The binder covers a largely nonpolar surface of its target, where an aromatic-rich strand is flanked by a helix and a tryptophan-bearing tail. The target is a glycosyltransferase family 2 protein from Glutamicibacter arilaitensis, or possibly one domain of it. All structures and binding effects here, however believable, are computed rather than measured.

Target sequence: MRKAVKSTMTLIPGRISVVIPAYNQEAYICDALSSLVRQKLGRWELEVLVVDDASDDQTAALVRSYQDQLPGLKLISLTENAGVSAARNAGLEQATGEYFTFLDPDDWYSPSTWKRWPNP

Starting minibinder, 90 residues: LSEELLNSPPMEFVKKLAELLRARGYEVAIAVMVVEDPETGKELDQYALYVRREGASSSEPFEPIEVASDDPEEIRRRMREAVEEFLRRQ

The two are predicted to dock like this:
């Protein structure tokens, strides 16, 4: 079976992809996602990609509960724990924004983090 | 885009560096973030180019080339130098 290699990614102007690697982060993930809900984006569009590194706690369920508050939210579930570097890489493979950033689940952004960046 | 973007070139400069790397056969993702200087507590703009040879397997990690500063000229200078060093190592 041949698989077509998608070698050309079309990056979407004005979109920032936030890649969140998560493993057993039920204690922190809601605060991280809530900080993104509160962001003042100006004209930037946000794509949020949580990479669930095979958590066995409530991490994935909590992420799914944010779908209505973060319309660009995607949950990428790995089938086995592969570590933070692998989770970050998986998020980068799926990211479609012209720019990206990492956000660790035990971290957060101030409400004005991207407001000062140029319009897309 | 705002005139401030045109006169504050780090985002555009880093974008041009990414284009140059892509022309050289690299897959490049552009990272932007705000980080806090641990000494002063001041917010800095961080720019990074995450670089990988085009055609590498999905398991091969990207190598980061990153700079954080509150000085646009420092971002340009250090990013240019880091990209040049990256290319020399290839």
């Amino acid at each position: 079976m041949r698989k077509a290699v998608k070698s050309t990614m079309t990056l979407i102007p004005g979109r920032i992809s936030v890649v969140i690697p998560a493993y057993n982060q039920e204690a922190y993930i809601c605060d991280a996602l809530s900080s993104l809900v509160r962001q003042k984006l100006g004209r930037w569009e946000l794509e949020v990609l949580v990479v669930d590194d095979a958590s066995d706690d409530q991490t994935a369920a909590l992420v799914r509960s944010y779908q209505d508050q973060l319309p660009g939210l995607k949950l990428i579930s790995l089938t086995e724990n592969a570590g933070v570097s692998a989770a970050r890489n998986a998020g980068l493979e799926q990211a479609t924004g012209e720019y990206f950033t990492f956000l660790d689940p035990d971290d957060w952004y101030s409400p004005s983090t991207w407001k000062r960046w140029p319009n897309p | 885009l705002s005139e401030e973007l045109l006169n504050s070139p780090p985002m555009e400069f880093v974008k041009k560096l990414a284009e140059l790397l892509r022309a050289r056969g690299y897959e490049v993702a552009i990272a932007v973030m705000v980080v806090e200087d641990p000494e002063t507590g001041k917010e800095l703009d961080q720019y990074a180019l995450y670089v990988r040879r085009e055609g590498a397997s999905s398991s091969e990690p990207f190598e980061p080339i990153e700079v954080a500063s509150d000085d646009p000229e420092e971002i340009r200078r250090r990013m240019r130098e880091a990209v040049e060093e990256f290319l020399r190592r290839q």

The binder's first strand forms backbone hydrogen bonds with target F100, while its second strand and second helix add contacts on either side. This design is the first baseline, the best design so far, to which each round's mutations are applied.

## Round 1: Positions 1 and 11

Q: Binder L1 has no steady target contact, while M11 rests against target W44, Y99 and P118. What do L1->F and M11->Y do?

A: Predicted affinity decreases sharply, and no reliable pose emerges. A rigid tyrosine may fit poorly where flexible methionine sits, though either mutation could be responsible.

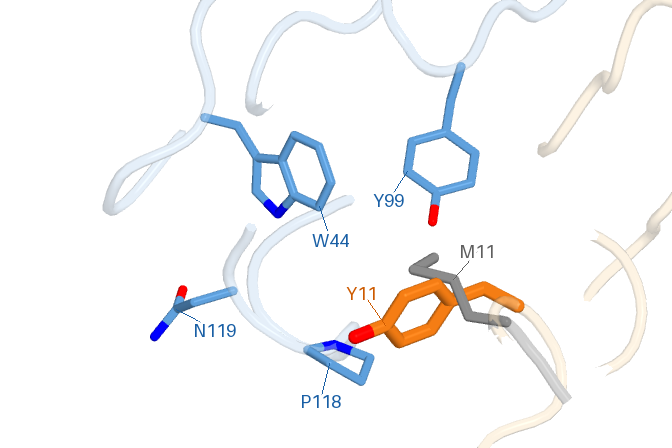
M11->Y, with the old side chain gray, the new one orange, and target W44, Y99 and P118 blue. Only one of the repeated predictions is pictured each time, with dashes for its possible hydrogen bonds; the text counts only contacts that most of the models share.

## Round 2: Positions 50 and 62

Q: On the binder's second strand, Y50 contacts target L92, F100 and F102, and binder loop residue F62 also meets L92. How do Y50->F and F62->G fare?

A: The pair is predicted to be very harmful, leaving the binder's placement uncertain. Glycine removes a ring and loosens the loop, which could uncover target L92.

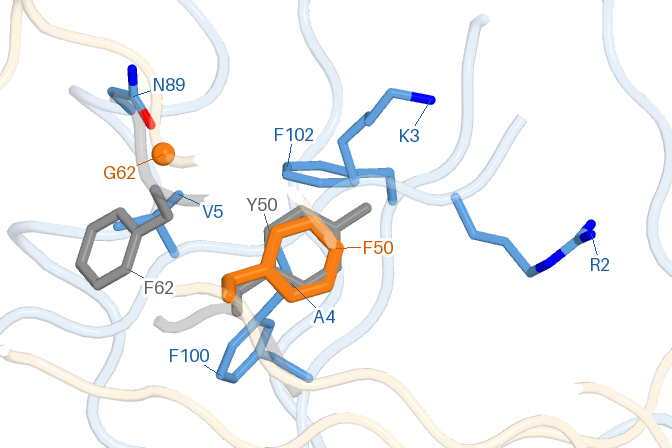
Y50->F and F62->G near target N89, F100 and F102.

## Round 3: Positions 30 and 60

Q: Binder I30 lies against target Y99 and pairs its backbone with F100. Binder E60, in a loop, grazes target N89. What follows from I30->T and E60->M?

A: The modelled interaction gets much weaker, with no dependable pose. Threonine keeps isoleucine's branching but is smaller and polar, so it may cover target Y99 less well.

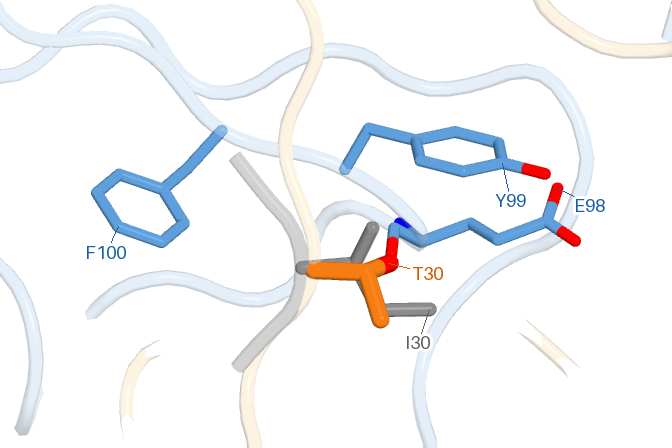
I30->T laid onto the baseline's pose, beside target E98, Y99 and F100.

## Round 4: Positions 30 and 45

Q: What about I30->L at the same site beside target Y99, together with D45->W, which replaces a second-strand salt bridge to target R116?

A: This variant greatly underperforms in silico and cannot be placed with confidence. Leucine favors strands less than isoleucine does, but the bulky tryptophan is another possible cause.

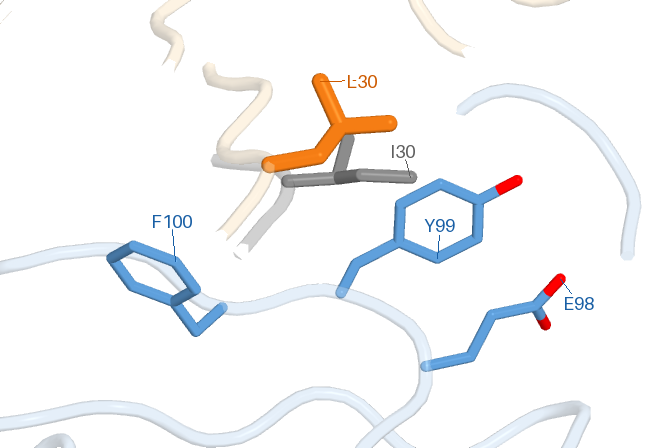
I30->L beside target E98, Y99 and F100.

## Round 5: Positions 50 and 52

Q: Binder Y50 covers target L92, F100 and F102, and its strand neighbor R52 forms a salt bridge with target E93. What happens with Y50->F and R52->H?

A: They are expected to hurt badly, and the new contacts are unresolved. Histidine, short and mostly neutral, probably cannot keep the bridge. The missing tyrosine hydroxyl, shared with round 2, may also matter.

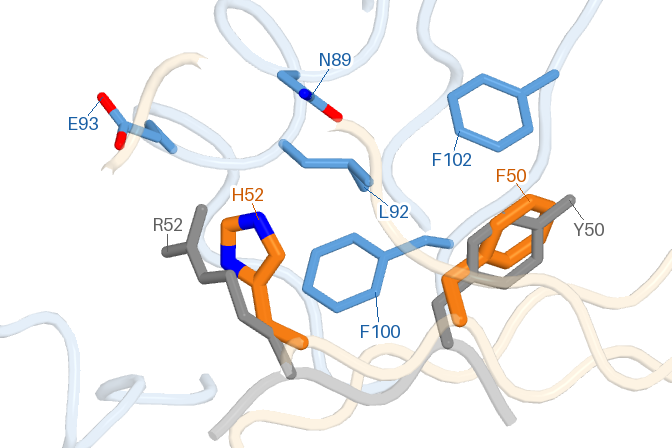
Y50->F and R52->H with target L92, E93, F100 and F102.

## Round 6: Positions 32 and 33

Q: In the binder's first strand, V32 touches target Y99 and W117 and hydrogen-bonds through its backbone to F100 and T101. Binder M33 meets target T101. How do V32->H and M33->I compare?

A: Predicted affinity decreases steeply, and no clear arrangement appears. A polar ring may be hard to bury in valine's place between the target's aromatics.

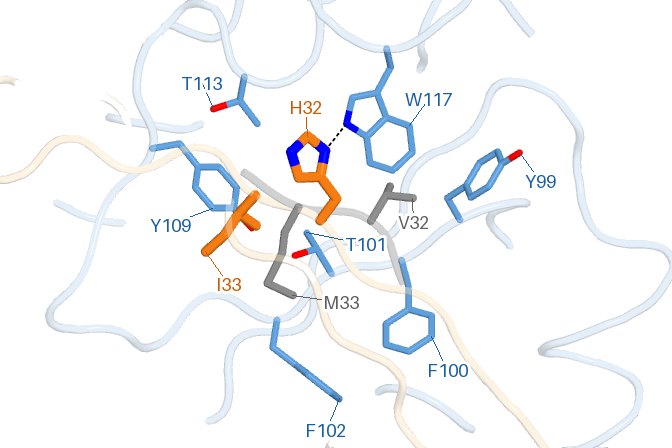
V32->H and M33->I among target Y99, F100, T101 and W117.

## Round 7: Positions 22 and 62

Q: From the binder's second helix, R22 brushes target L11, while binder F62 leans on target L92. What comes of R22->M and F62->Y?

A: The modelled interaction gets far weaker, with no trustworthy pose to explain why. The added hydroxyl might sit poorly beside leucine, or the binder might miss its arginine.

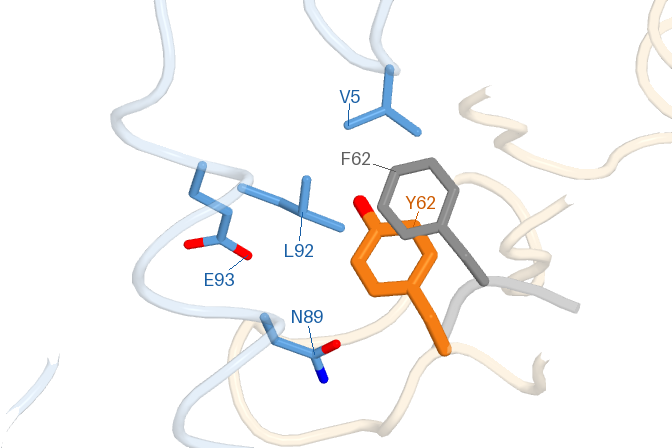
F62->Y near target N89, L92 and E93.

## Round 8: Positions 34 and 43

Q: Binder V34, on the first strand, contacts target T113, R116 and W117. Binder E43, on the second, forms a salt bridge with that arginine. Do V34->E and E43->A help?

A: They are predicted to be harmful, and the pose is uncertain. Moving the negative charge probably sacrifices both an existing bridge and a nonpolar contact.

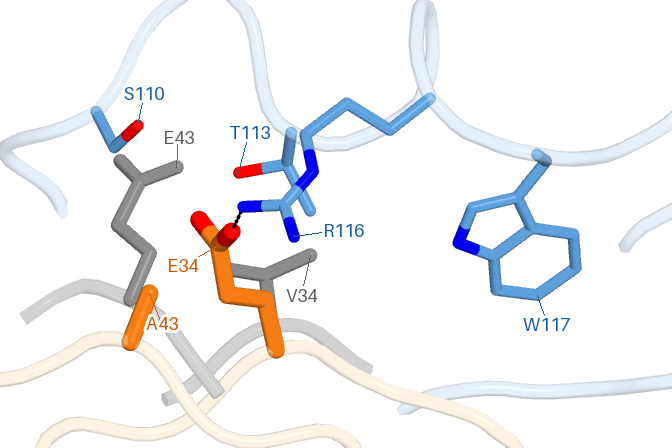
V34->E and E43->A with target T113, R116 and W117.

## Round 9: Positions 31 and 45

Q: Binder A31, on the first strand, presses against target F100, and binder D45 pairs with target R116. What do A31->G and D45->Y bring?

A: Predicted affinity increases greatly, and this becomes the baseline. Binder G31 only skims target F100, and Y45 has no steady partner. The pose shifts: binder E3 gains a salt bridge to target R43, and binder L6 meets target Y99. Binder K15 trades its bridge with target E98 for a hydrogen bond to Y99, while binder V32 leaves that ring. The benefit plausibly comes from this resettling, though neither mutation can be credited alone.

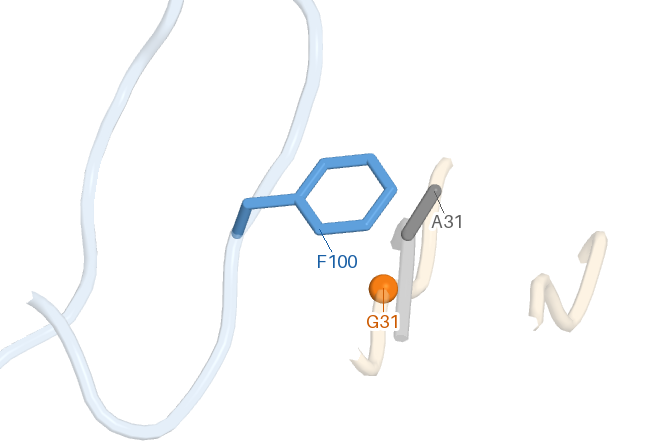
A31->G beside target F100.

## Round 10: Positions 34 and 50

Q: Binder V34 now only grazes target R116, while Y50 still covers target L92, F100 and F102. What is the effect of V34->F and Y50->T?

A: The pair is expected to hurt severely, and no convincing complex forms in the model. Threonine is probably too short to cover tyrosine's patch.

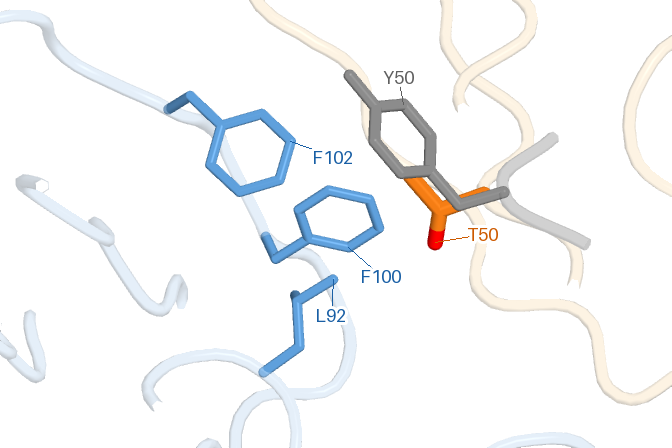
Y50->T facing target L92, F100 and F102.

## Round 11: Positions 33 and 46

Q: Binder M33 lies against target T101 and F102, while Q46, on the binder's second strand, has no lasting contact. How do M33->Q and Q46->G perform?

A: The variant outperforms the baseline in silico and replaces it. Binder Q33 meets target W117, and G46 still has no partner. In the shifted pose, binder K15 regains target E98 and binder V32 regains target Y99. Meanwhile binder E3 loses target R43, and binder L6 leaves target W44 and Y99. With gains and losses mixed, the contacts give no clear explanation.

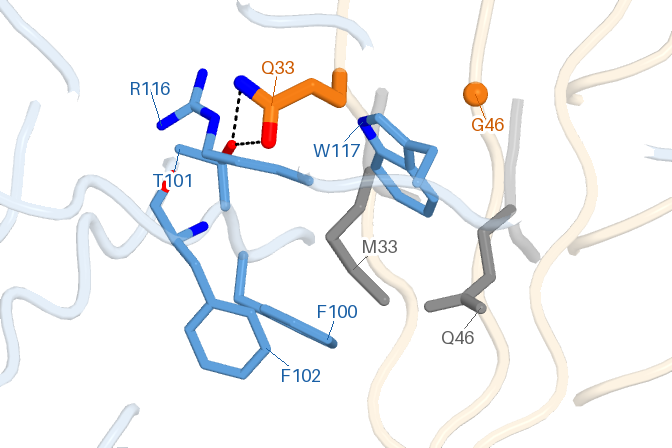
M33->Q and Q46->G with target T101, F102 and W117.

## Round 12: Positions 28 and 36

Q: On the binder's first strand, V28 lightly touches target L11, and E36 skims target T113 and W114. What about V28->I and E36->S?

A: They are predicted to be harmless but bring no gain, so the baseline stays. Despite a shift in pose, I28 still brushes target L11, and S36 just reaches target P111 and W114. Such glancing contacts probably contribute little.

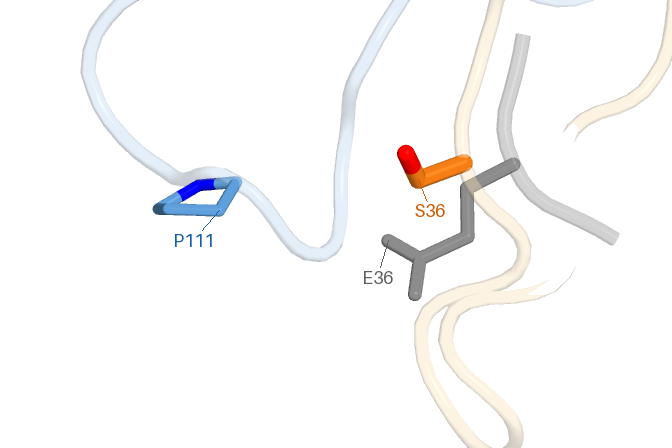
E36->S near target P111.

## Round 13: Positions 27 and 50

Q: Binder E27, on the first strand, contacts target K6, and binder Y50 sits over target L92, F100 and F102. Where do E27->V and Y50->H lead?

A: Predicted affinity decreases. The pose moves, V27 meets target M9, and H50 keeps tyrosine's partners. Binder L1 even gains target I16, and binder L6 gains target W44 and Y99. Histidine's smaller, more polar ring may cover the same patch less effectively.

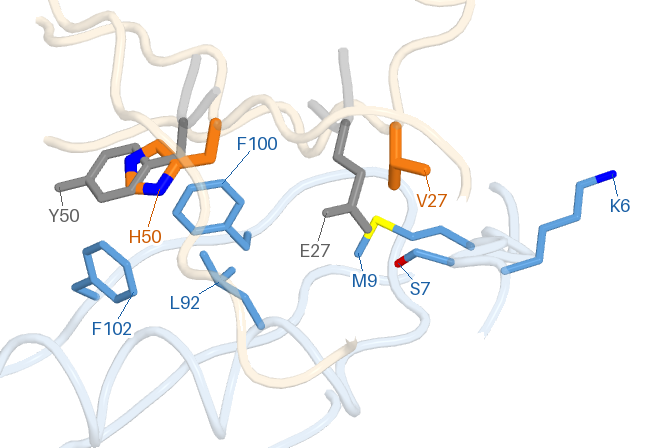
Y50->H and E27->V with target K6, M9, L92, F100 and F102.

## Round 14: Positions 62 and 78

Q: Binder F62 touches target L92 and hydrogen-bonds through its backbone to target N89. R78, in the binder's third helix, has no steady contact. What do F62->M and R78->Y change?

A: The modelled interaction gets weaker. In an altered pose, M62 keeps the hydrogen bond but loses target L92, and Y78 finds no partner. A flat, nonpolar ring seems to suit that leucine better.

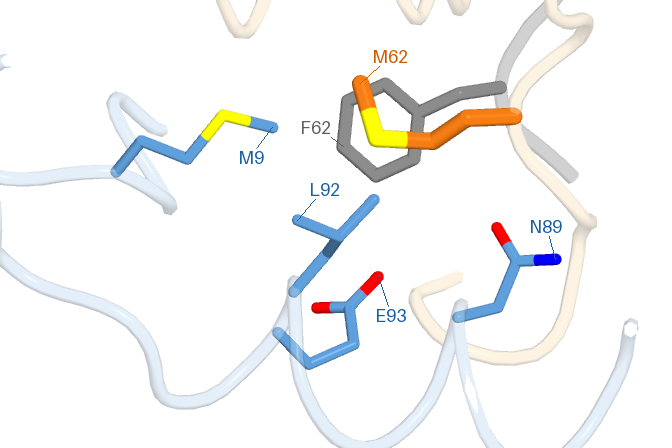
F62->M beside target N89, L92 and E93.

## Round 15: Positions 31 and 66

Q: Binder G31 scarcely reaches target F100, and E66, on the binder's third strand, makes no stable contact. How do G31->Y and E66->W turn out?

A: They underperform in silico. Y31 contacts target F100, T101 and F102, and W66 grazes target N119. The binder shifts, bringing its L1 and E3 to target L41 and its L6 to target I16, but its F62 loses the bond to target N89. Bulk at position 31 may disturb the fit despite adding contacts.

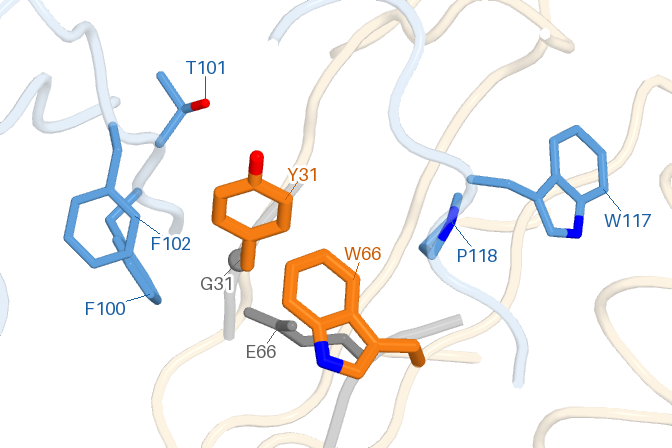
G31->Y and E66->W with target F100, T101, F102, W117 and P118.

## Round 16: Positions 30 and 80

Q: Binder I30 still meets target Y99 and pairs with F100, while R80, in the binder's third helix, lacks a steady partner. What results from I30->Y and R80->N?

A: The pair is predicted to be very harmful, with no credible pose. Tyrosine, like threonine and leucine, lacks isoleucine's combination of nonpolar character and branching next to the backbone, which this site may need.

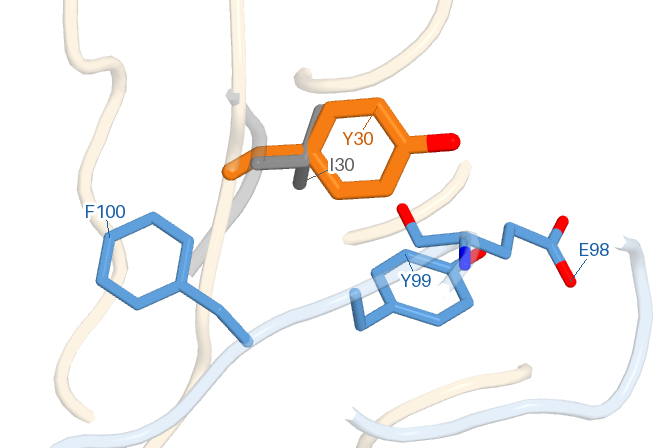
I30->Y laid onto the baseline's pose, with target E98, Y99 and F100.

## Round 17: Positions 28 and 58

Q: Binder V28 brushes target L11, and binder loop residue S58 rests on target E93. Do V28->F and S58->K improve matters?

A: Predicted affinity decreases sharply. The pose shifts, F28 grazes target M9, and K58 touches target E93 without forming a salt bridge. These contacts do not explain so large a loss.

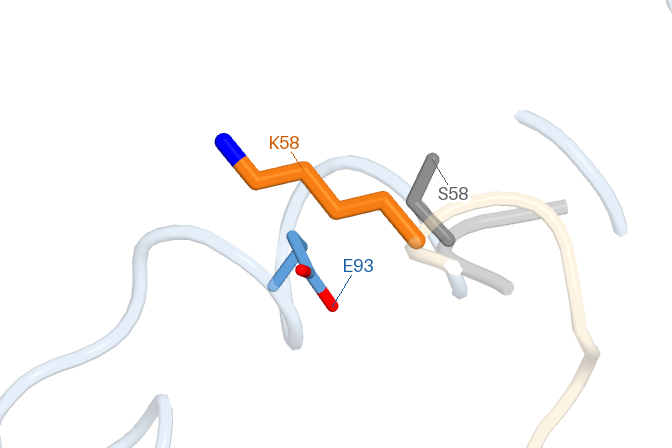
S58->K beside target E93.

## Round 18: Positions 3 and 29

Q: E3, in the binder's first helix, currently has no steady contact, and A29, on its first strand, touches target F100. What happens with E3->L and A29->Q?

A: The modelled interaction gets stronger, giving a new baseline. L3 nestles against target I16, L41 and W44. Q29 lies along target L92 and F100 and hydrogen-bonds to the L92 backbone. As the pose shifts, binder L1 gains packing and a backbone hydrogen bond with target Q39, and binder L6 regains target W44. Both the nonpolar burial and the new hydrogen bonds plausibly contribute.

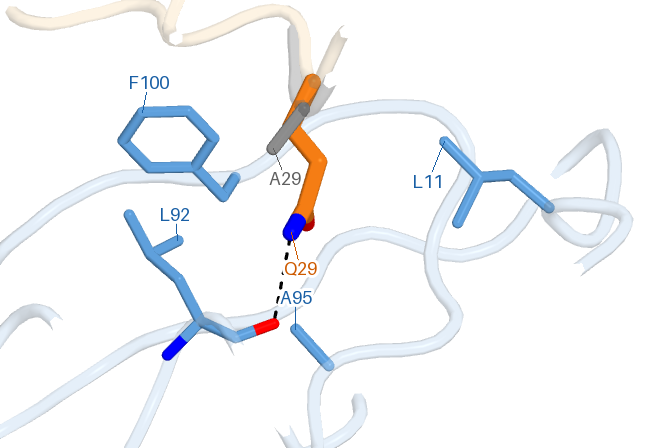
A29->Q with target L11, L92, A95 and F100.

## What the target wants

The best design overall comes from round 18 and carries E3->L, A29->Q, A31->G, M33->Q, D45->Y and Q46->G. It far outperforms the start in silico, and its interface is confidently predicted.

Final sequence: LSLELLNSPPMEFVKKLAELLRARGYEVQIGVQVVEDPETGKELYGYALYVRREGASSSEPFEPIEVASDDPEEIRRRMREAVEEFLRRQ

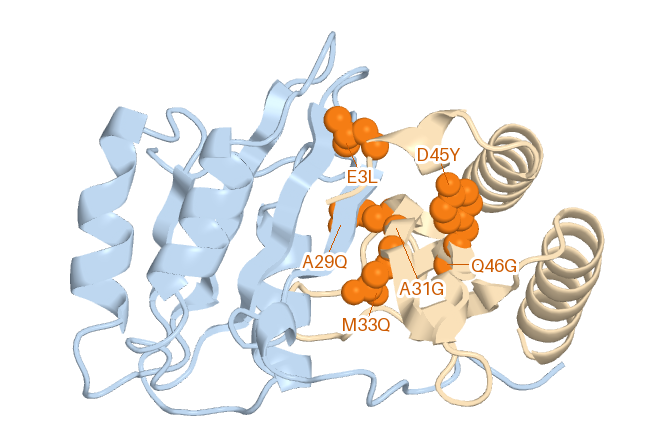
The whole final complex, with the target pale blue, the binder pale orange, and side chains that differ from the start as orange spheres.

The predictions favor a binder strand whose positions 30 and 32 pair with the backbone of target F100. Branched, nonpolar isoleucine and valine suit those positions, with a very small residue between them. Glutamines at binder 29 and 33 add hydrogen bonds to the target backbone at L92 and F102.

Around this strand, the predictions favor binder Y50 over target L92, F100 and F102, binder F62 against target L92, and binder R52 opposite target E93. Leucines at binder 3 and 6 cover the nonpolar patch around target I16 and W44, and a flexible methionine at 11 meets target Y99.

They disfavor replacing binder I30, Y50 or F62, even with close relatives, and placing a large ring at 11 or 31 or a polar one at 32. Because the mutations all come in pairs, each preference is an inference, best supported where different substitutions at one position point the same way.